# Mutations in a minibinder against a Thermaceae Rad52/22 protein

The starting design was a 70-residue minibinder, modelled against a Rad52/22 double-strand break repair protein from Thermaceae.

Target sequence: MANEVFERLAAPFPPDEVGWKVQATNRDRTRGLVVAYVDARTVLDRLDEVVGPEGWQDAYEVLADRETDKGRIVEVRCRLTILGTTKEDVGEGDTLKAAFSDALKRAAVKFGVGRYLYRLEKLWVPLKDGQIEEKTLAKLRELLT

Starting binder sequence: MLTKDEFLEKFVKFLRDNGIKFMFPGMNLYNVEIPKSHEKHFDKIKKFFKENGFEYEIIDEKDKTYFKIK

Structure prediction before any mutation:
Amino acid sequence: MANEVFERLAAPFPPDEVGWKVQATNRDRTRGLVVAYVDARTVLDRLDEVVGPEGWQDAYEVLADRETDKGRIVEVRCRLTILGTTKEDVGEGDTLKAAFSDALKRAAVKFGVGRYLYRLEKLWVPLKDGQIEEKTLAKLRELLT
Amino acid sequence: MLTKDEFLEKFVKFLRDNGIKFMFPGMNLYNVEIPKSHEKHFDKIKKFFKENGFEYEIIDEKDKTYFKIK
């Protein structure tokens, strides 16, 4: 894969295209561990932009679908081919669509897409009613600039 | 009446419960690829669509068949 293509795949996203979600909370839900992410559509748009819609292909396989004490777990493998190179990863979620999206994002990270977001330090932030306040989101966005 | 997404979930469970090999050849979860080596199951799949009130389109290729959920 050409070095220029790889660099373009890995380029940072504009902060307004990056979402933030709570991955875990403390016991009384007043603080949360937050992670930055991009949605699957943003990943697909990046692929189209860098290599064109004919320059990549994806495929998915359901590996597991089970009920647990904590809910349903679906595991999906995504095989992502970009300009003839194939990489794969496994995602999970509580629905097919959620697992599908997670698998795509994880496979794309192996090509550098959004990988810098995974290198961000883990942050515990205050929550209000279990959610990230807008003023906290503004501060989080500054980390991406 | 089932939504298209609820039907998809039931369909995937049906395929897995019956040991039918399948995959999704792209971003469209409503396009399911089944190898032709599993064609003995196709009548059962068609019956499953009918029983759940969902229409489908079949596209045949050399070694695989696509079931598109309508």

The binder's first helix lay across target Leu96 and a strand carrying Ala64, with salt bridges from binder Asp5 to target Lys97 and binder Glu9 to target Arg72. A binder loop, Phe22 to Tyr30, ran along target Ala59, Tyr60 and Val62 and reached helical residues Leu44, Lys97 and Phe100.

All structures and binding changes were computed predictions, not measurements. Each variant was built on and compared with the reference, the best design up to that point.

## K13R+L29P

Binder Lys13 had no steady target contact, while Leu29 rested against target Lys97 and Phe100. Relative to the starting design, K13R+L29P strengthened the predicted association, and this variant became the reference. Pro29 kept both contacts, and Arg13 lay near the similarly charged target Arg72. Proline may have stiffened the loop, but neither mutation was tested alone.

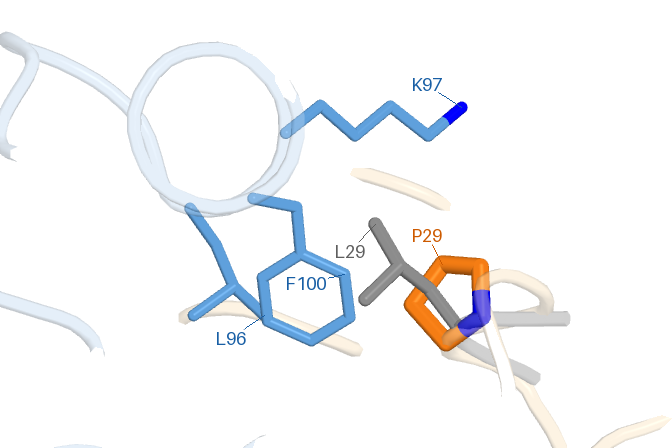
L29P, with the old side chain in gray, the new in orange, and target Leu96, Lys97 and Phe100 in blue. Only one of the repeated predictions is pictured each time, with dashes for its possible hydrogen bonds; a bond that most other predictions lack is treated as absent in the text.

## F22A

Binder Phe22 lay against target Val62. Once F22A was introduced, the modelled interaction weakened sharply. Ala22 only grazed target Tyr60 and Glu61, and binder Pro29 lost its contact with target Phe100. A methyl group probably could not replace the ring's nonpolar surface, leaving the loop less well seated.

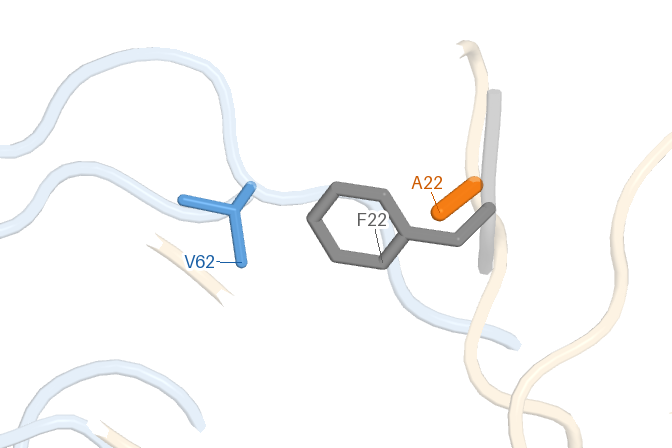
F22A beside target Val62.

## V12A+F22L

Binder Val12 brushed target Val62 and Leu96, and Phe22 also met Val62. Carrying V12A+F22L, the binder was severely impaired in predicted binding. It could not be placed reliably on the target. Shrinking two side chains around the same valine may have hollowed out a shared hydrophobic patch.

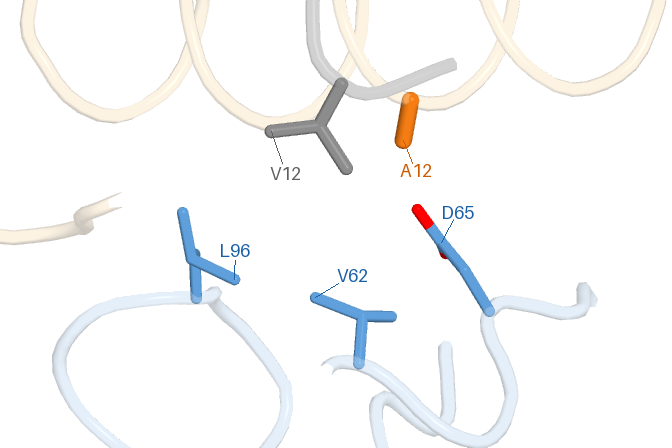
V12A overlaid on the reference pose, with target Val62, Asp65 and Leu96.

## G26A

Binder Gly26, in the loop, made only glancing contact with target Asp58, Ala59, Tyr60 and Phe100. Relative to the reference, G26A greatly weakened the predicted association. No dependable bound arrangement emerged. Glycine permits backbone angles and close approaches that alanine does not, so the loop may have needed either property here.

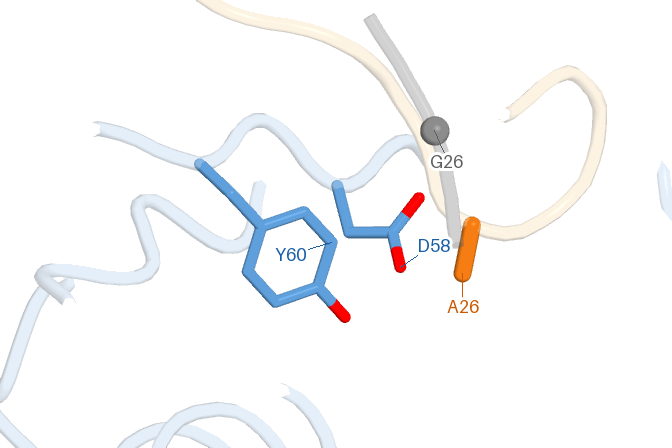
G26A near target Asp58 and Tyr60.

## L8Y+E9Y+P29W

Binder Leu8 and Glu9 both touched target Leu96. Glu9 also hydrogen-bonded to its backbone and paired with target Arg72, while binder Pro29 met target Lys97 and Phe100. With L8Y+E9Y+P29W introduced, the modelled interaction became far weaker. The binder's position was left uncertain. Three large aromatics may have crowded the interface while removing a salt bridge, though their effects were inseparable.

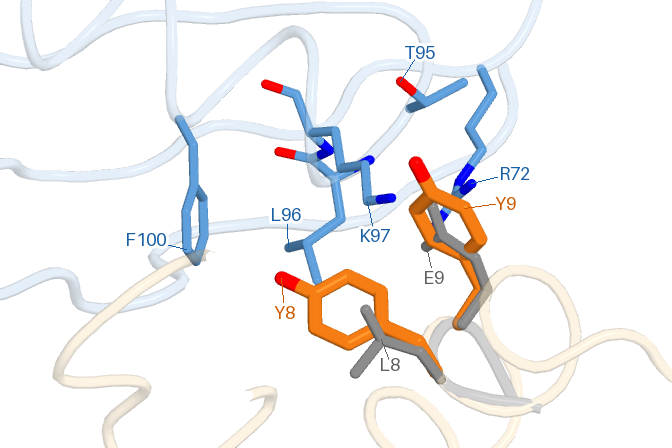
L8Y and E9Y overlaid on the reference pose, with target Arg72, Leu96, Lys97 and Phe100.

## E55S+I58L+Y66H

Binder Glu55, in a loop, and Ile58 and Tyr66, in strands, had no persistent target contacts. Carrying E55S+I58L+Y66H, the binder was essentially unchanged in predicted binding, and the reference was retained. The replacements also stayed clear of the target, which plausibly explained the tolerance despite some rearranged contacts elsewhere.

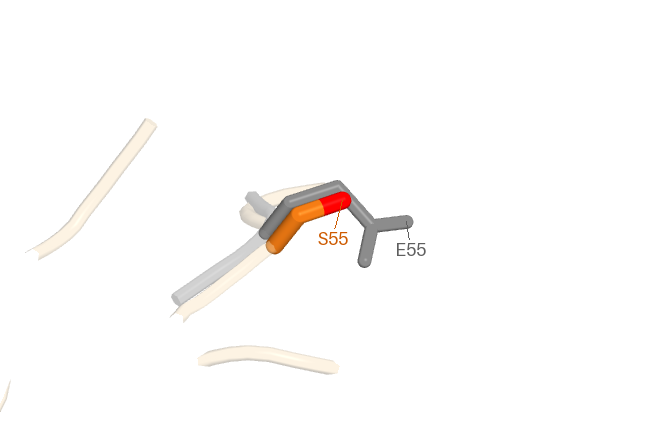
E55S, with the earlier binder overlaid on the variant's pose and no target residue close enough to draw.

## L8R

Binder Leu8 sat in the first helix against target Leu96. Relative to the reference, L8R weakened the predicted association substantially. Arg8 still reached Leu96, but the binder lost the contact from Pro29 to target Phe100 and the hydrogen bond from Tyr30 to target Lys97. A positive charge beside a leucine and near a lysine probably disturbed the loop's seating.

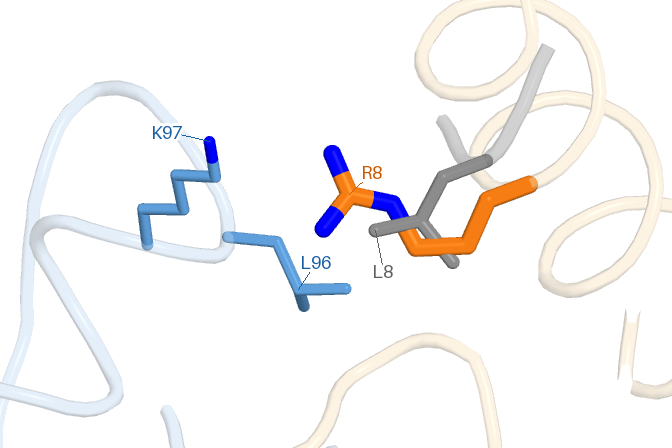
L8R beside target Leu96 and Lys97.

## E9Q+F22Y+M27I

Binder Glu9 formed a salt bridge with target Arg72, Phe22 touched target Val62, and Met27 spanned target Tyr60, Phe100 and Leu104. After E9Q+F22Y+M27I was introduced, the modelled interaction weakened. Gln9 and Tyr22 hydrogen-bonded to target Asp65 and the Val62 backbone, respectively, but Ile27 retained only Tyr60. Binder Asp5 switched from target Lys97 to Arg72. The new hydrogen bonds apparently did not offset the lost packing and altered charge pairing.

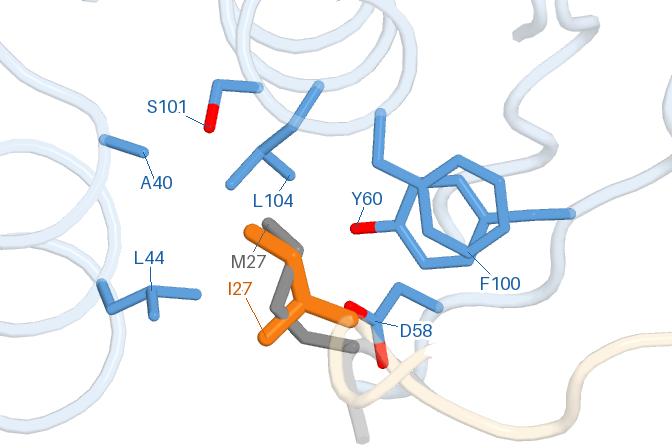
M27I among target Leu44, Tyr60, Phe100 and Leu104.

## M23I

Binder Met23, in the loop, leaned on target Ala59. Carrying M23I, the binder was improved in predicted binding and became the reference. Ile23 only skimmed target Ala59, Tyr60 and Glu61, so its own contacts did not explain the gain. Elsewhere, binder Met27 gained packing against target Leu44, and binder Glu9 against target Arg72. A β-branched residue may have favored an extended backbone alongside the target strand.

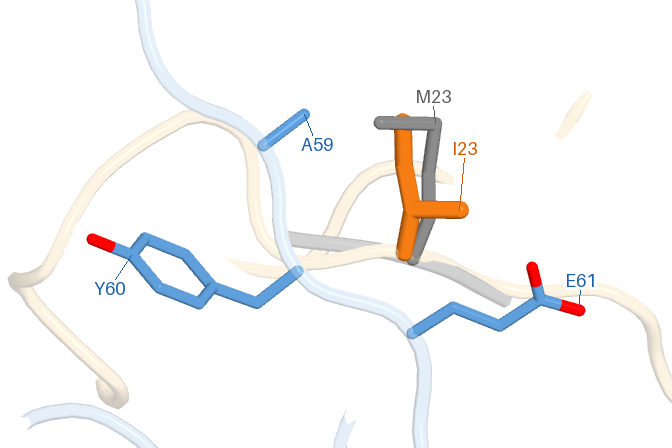
M23I next to target Ala59, Tyr60 and Glu61.

## H38E+K68I+K70Q

Binder His38, Lys68 and Lys70 made no lasting target contacts. Relative to the reference, H38E+K68I+K70Q strengthened the predicted association, and all three mutations were carried forward. None of the new residues engaged the target steadily, although binder Arg16 gained a hydrogen bond to the backbone of target Leu63 and contact with Ala64. The benefit was presumably indirect, perhaps through the binder's fold or its more negative net charge.

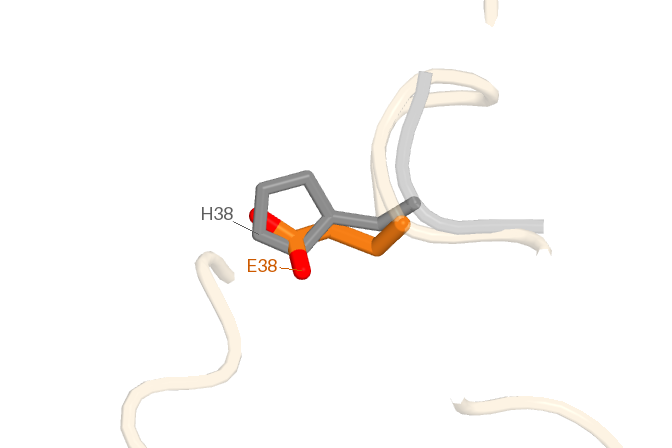
H38E, with no target residue close enough to draw.

## V12F

Binder Val12 now nestled against target Val62. Once V12F was introduced, the modelled interaction weakened markedly. Phe12 touched target Val62 and Asp65, but binder Arg13 lost a salt bridge to target Glu67, and binder Glu9 no longer lay against target Arg72. The ring was probably too bulky and shifted the helix relative to its charged partners.

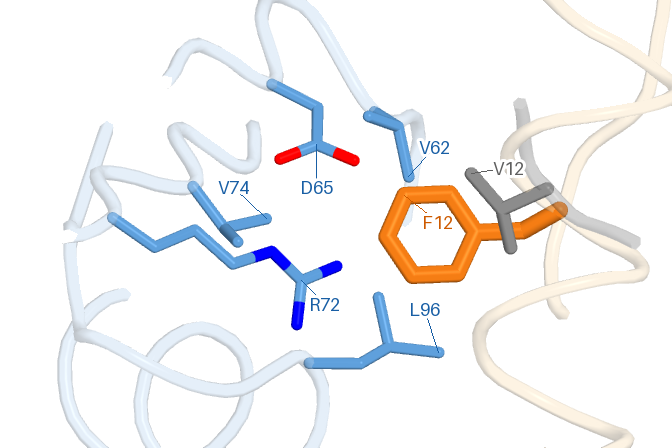
V12F among target Val62, Asp65, Arg72 and Leu96.

## R13D+P25D+P29L

By this stage, binder Arg13 formed salt bridges with target Asp65 and Glu67. Binder Pro25 lightly touched target Asp58 and Ala59, and Pro29 met target Lys97 and Phe100. Carrying R13D+P25D+P29L, the binder was greatly impaired in predicted binding. No trustworthy placement was found. Both new aspartates would have faced acidic target residues, suggesting repulsion, and losing two prolines may have loosened the loop.

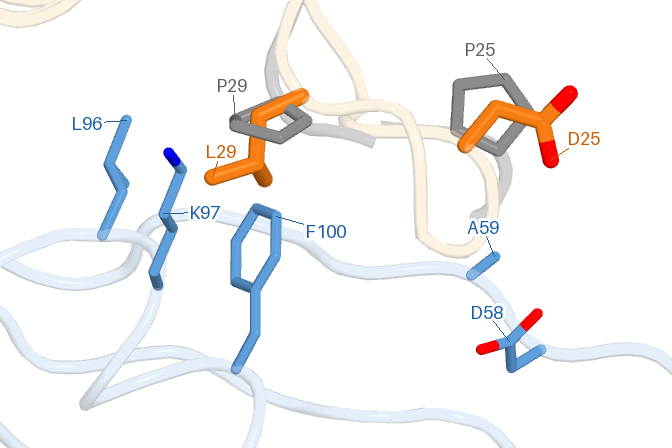
P25D and P29L overlaid on the reference pose, with target Asp58, Ala59, Lys97 and Phe100.

## F24I

Binder Phe24 made a backbone-to-backbone hydrogen bond with target Tyr60, and its side chain contacted target Leu96 and Phe100. Relative to the reference, F24I strongly weakened the predicted association. Ile24 preserved the hydrogen bond and the Phe100 contact but no longer reached Leu96. Hydrophobicity alone seemed insufficient, and the ring's length and flat shape were probably needed to fill this space.

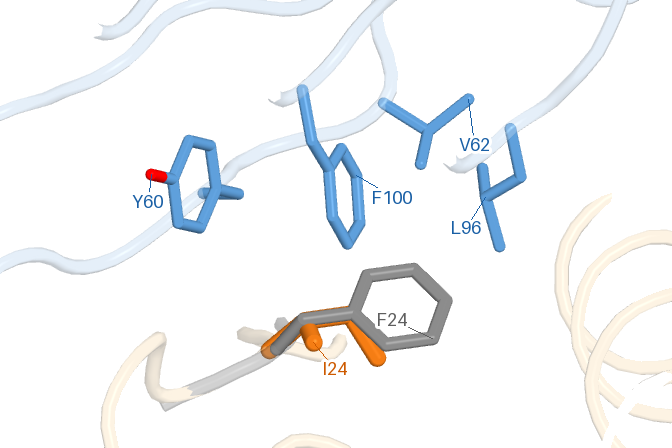
F24I among target Tyr60, Val62, Leu96 and Phe100.

## R13K+R16V

Binder Arg13 paired with target Asp65 and Glu67. Binder Arg16 hydrogen-bonded to the backbone of target Val62 and Leu63 and lay against Val62 and Ala64. With R13K+R16V introduced, the modelled interaction weakened. Lys13 kept only the Asp65 salt bridge, and Val16 scarcely reached Val62. Both losses plausibly mattered, since arginine's long side chain and branched tip can engage several acceptors at once.

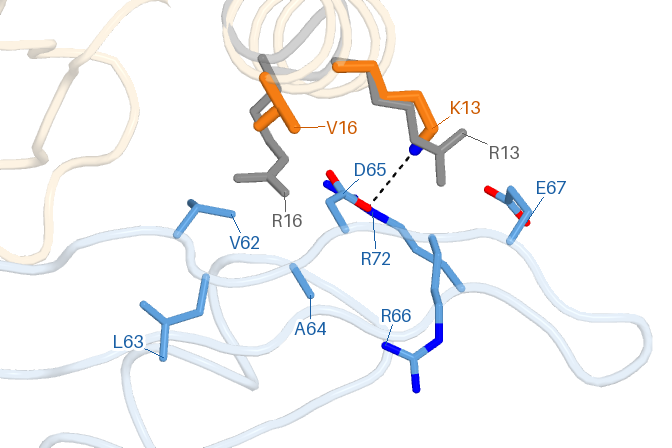
R13K and R16V along target Val62, Leu63, Ala64, Asp65 and Glu67.

## R13Q+I23R+Y30R

Binder Arg13 bridged target Asp65 and Glu67, Ile23 grazed the target strand around Tyr60, and Tyr30 both hydrogen-bonded to and rested on target Lys97. Carrying R13Q+I23R+Y30R, the binder was heavily impaired in predicted binding. Gln13 and Arg30 held no steady target contacts, while Arg23 remained peripheral. Losing attachments on both helix and loop was the likely cause, and Arg30 may also have been repelled by Lys97.

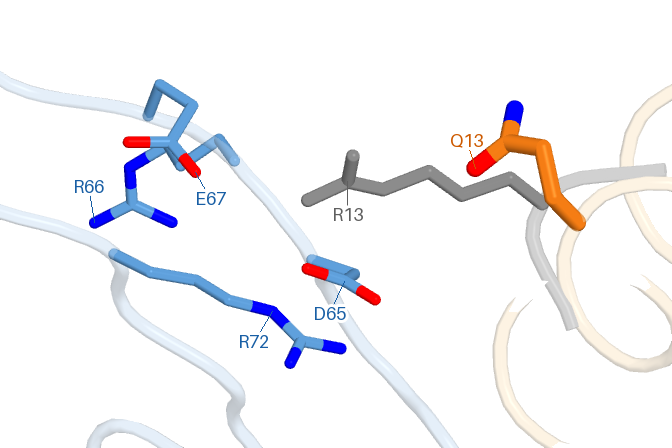
R13Q near target Asp65, Glu67 and Arg72.

## V12I+R13D+M27E

Binder Val12 touched target Val62, and Arg13 paired with target Asp65 and Glu67. Binder Met27 occupied a pocket lined by target Leu44, Tyr60, Phe100, Ser101 and Leu104. Relative to the reference, V12I+R13D+M27E weakened the predicted association drastically. The binder had no well-defined position on the target. Acids facing an acidic patch and a largely nonpolar pocket were both plausible causes, and the effect of Ile12 could not be separated.

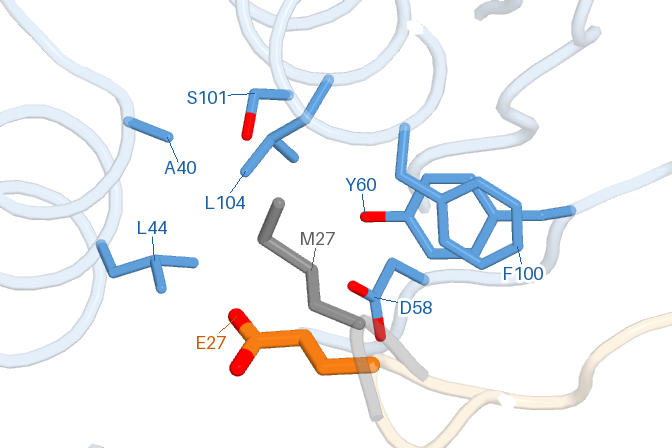
M27E with target Leu44, Tyr60, Phe100, Ser101 and Leu104.

## R16E

Binder Arg16 lay along target Val62 to Ala64, donating hydrogen bonds to the backbone. Once R16E was introduced, the modelled interaction weakened. Glu16 made only marginal contact with target Val62 and Asp65. Like the valine tried earlier, glutamate could not donate these hydrogen bonds, which probably accounted for the loss, and its charge may have been unfavorable near Asp65.

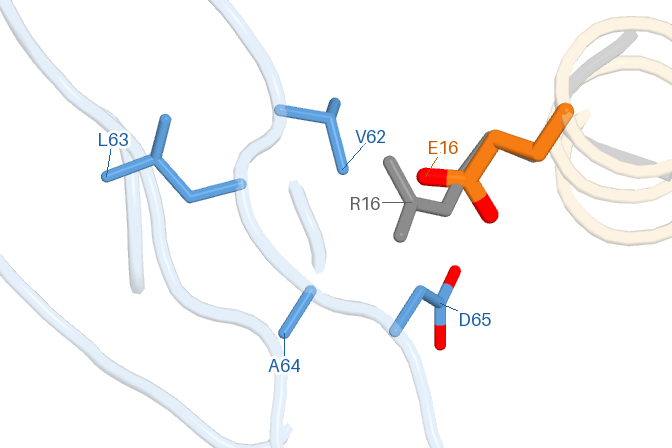
R16E beside target Val62, Leu63, Ala64 and Asp65.

## The final design and the target's preferences

The best design combined K13R+L29P, M23I and H38E+K68I+K70Q. Its predicted binding was far better than that of the starting design, and its interface was modelled with confidence.

Final binder sequence: MLTKDEFLEKFVRFLRDNGIKFIFPGMNPYNVEIPKSEEKHFDKIKKFFKENGFEYEIIDEKDKTYFIIQ

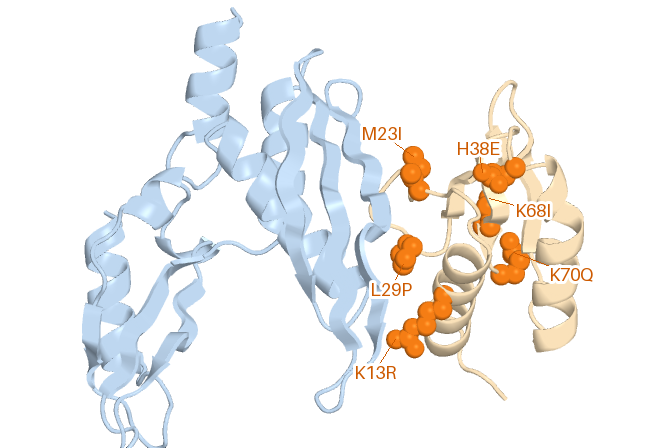
The final complex, with the target in pale blue, the binder in pale orange and side chains that differ from the start as orange spheres.

The predictions favored closely fitted nonpolar side chains over target Val62, Leu96 and Phe100. On the binder, this meant leucine at position 8, a compact valine at 12 and phenylalanines at 22 and 24, with the backbone at 24 paired to target Tyr60. The loop did best with isoleucine at 23 and glycine at 26. Met27 in the pocket and Pro29 and Tyr30 against target Lys97 completed it, although these three were changed only in combinations.

Around this core, the predictions favored complementary polar groups: binder Arg16 for the target strand's backbone, Arg13 for target Asp65 and Glu67, and binder Asp5 and Glu9 for target Lys97 and Arg72. Single mutations argued against a positive charge at binder position 8, a bulky ring at 12, an acid at 16, smaller aliphatic residues at 22 or 24, and even a methyl group at 26. Combined mutations suggested, less directly, avoiding acids at 13, 25 and 27 and arginine at 30.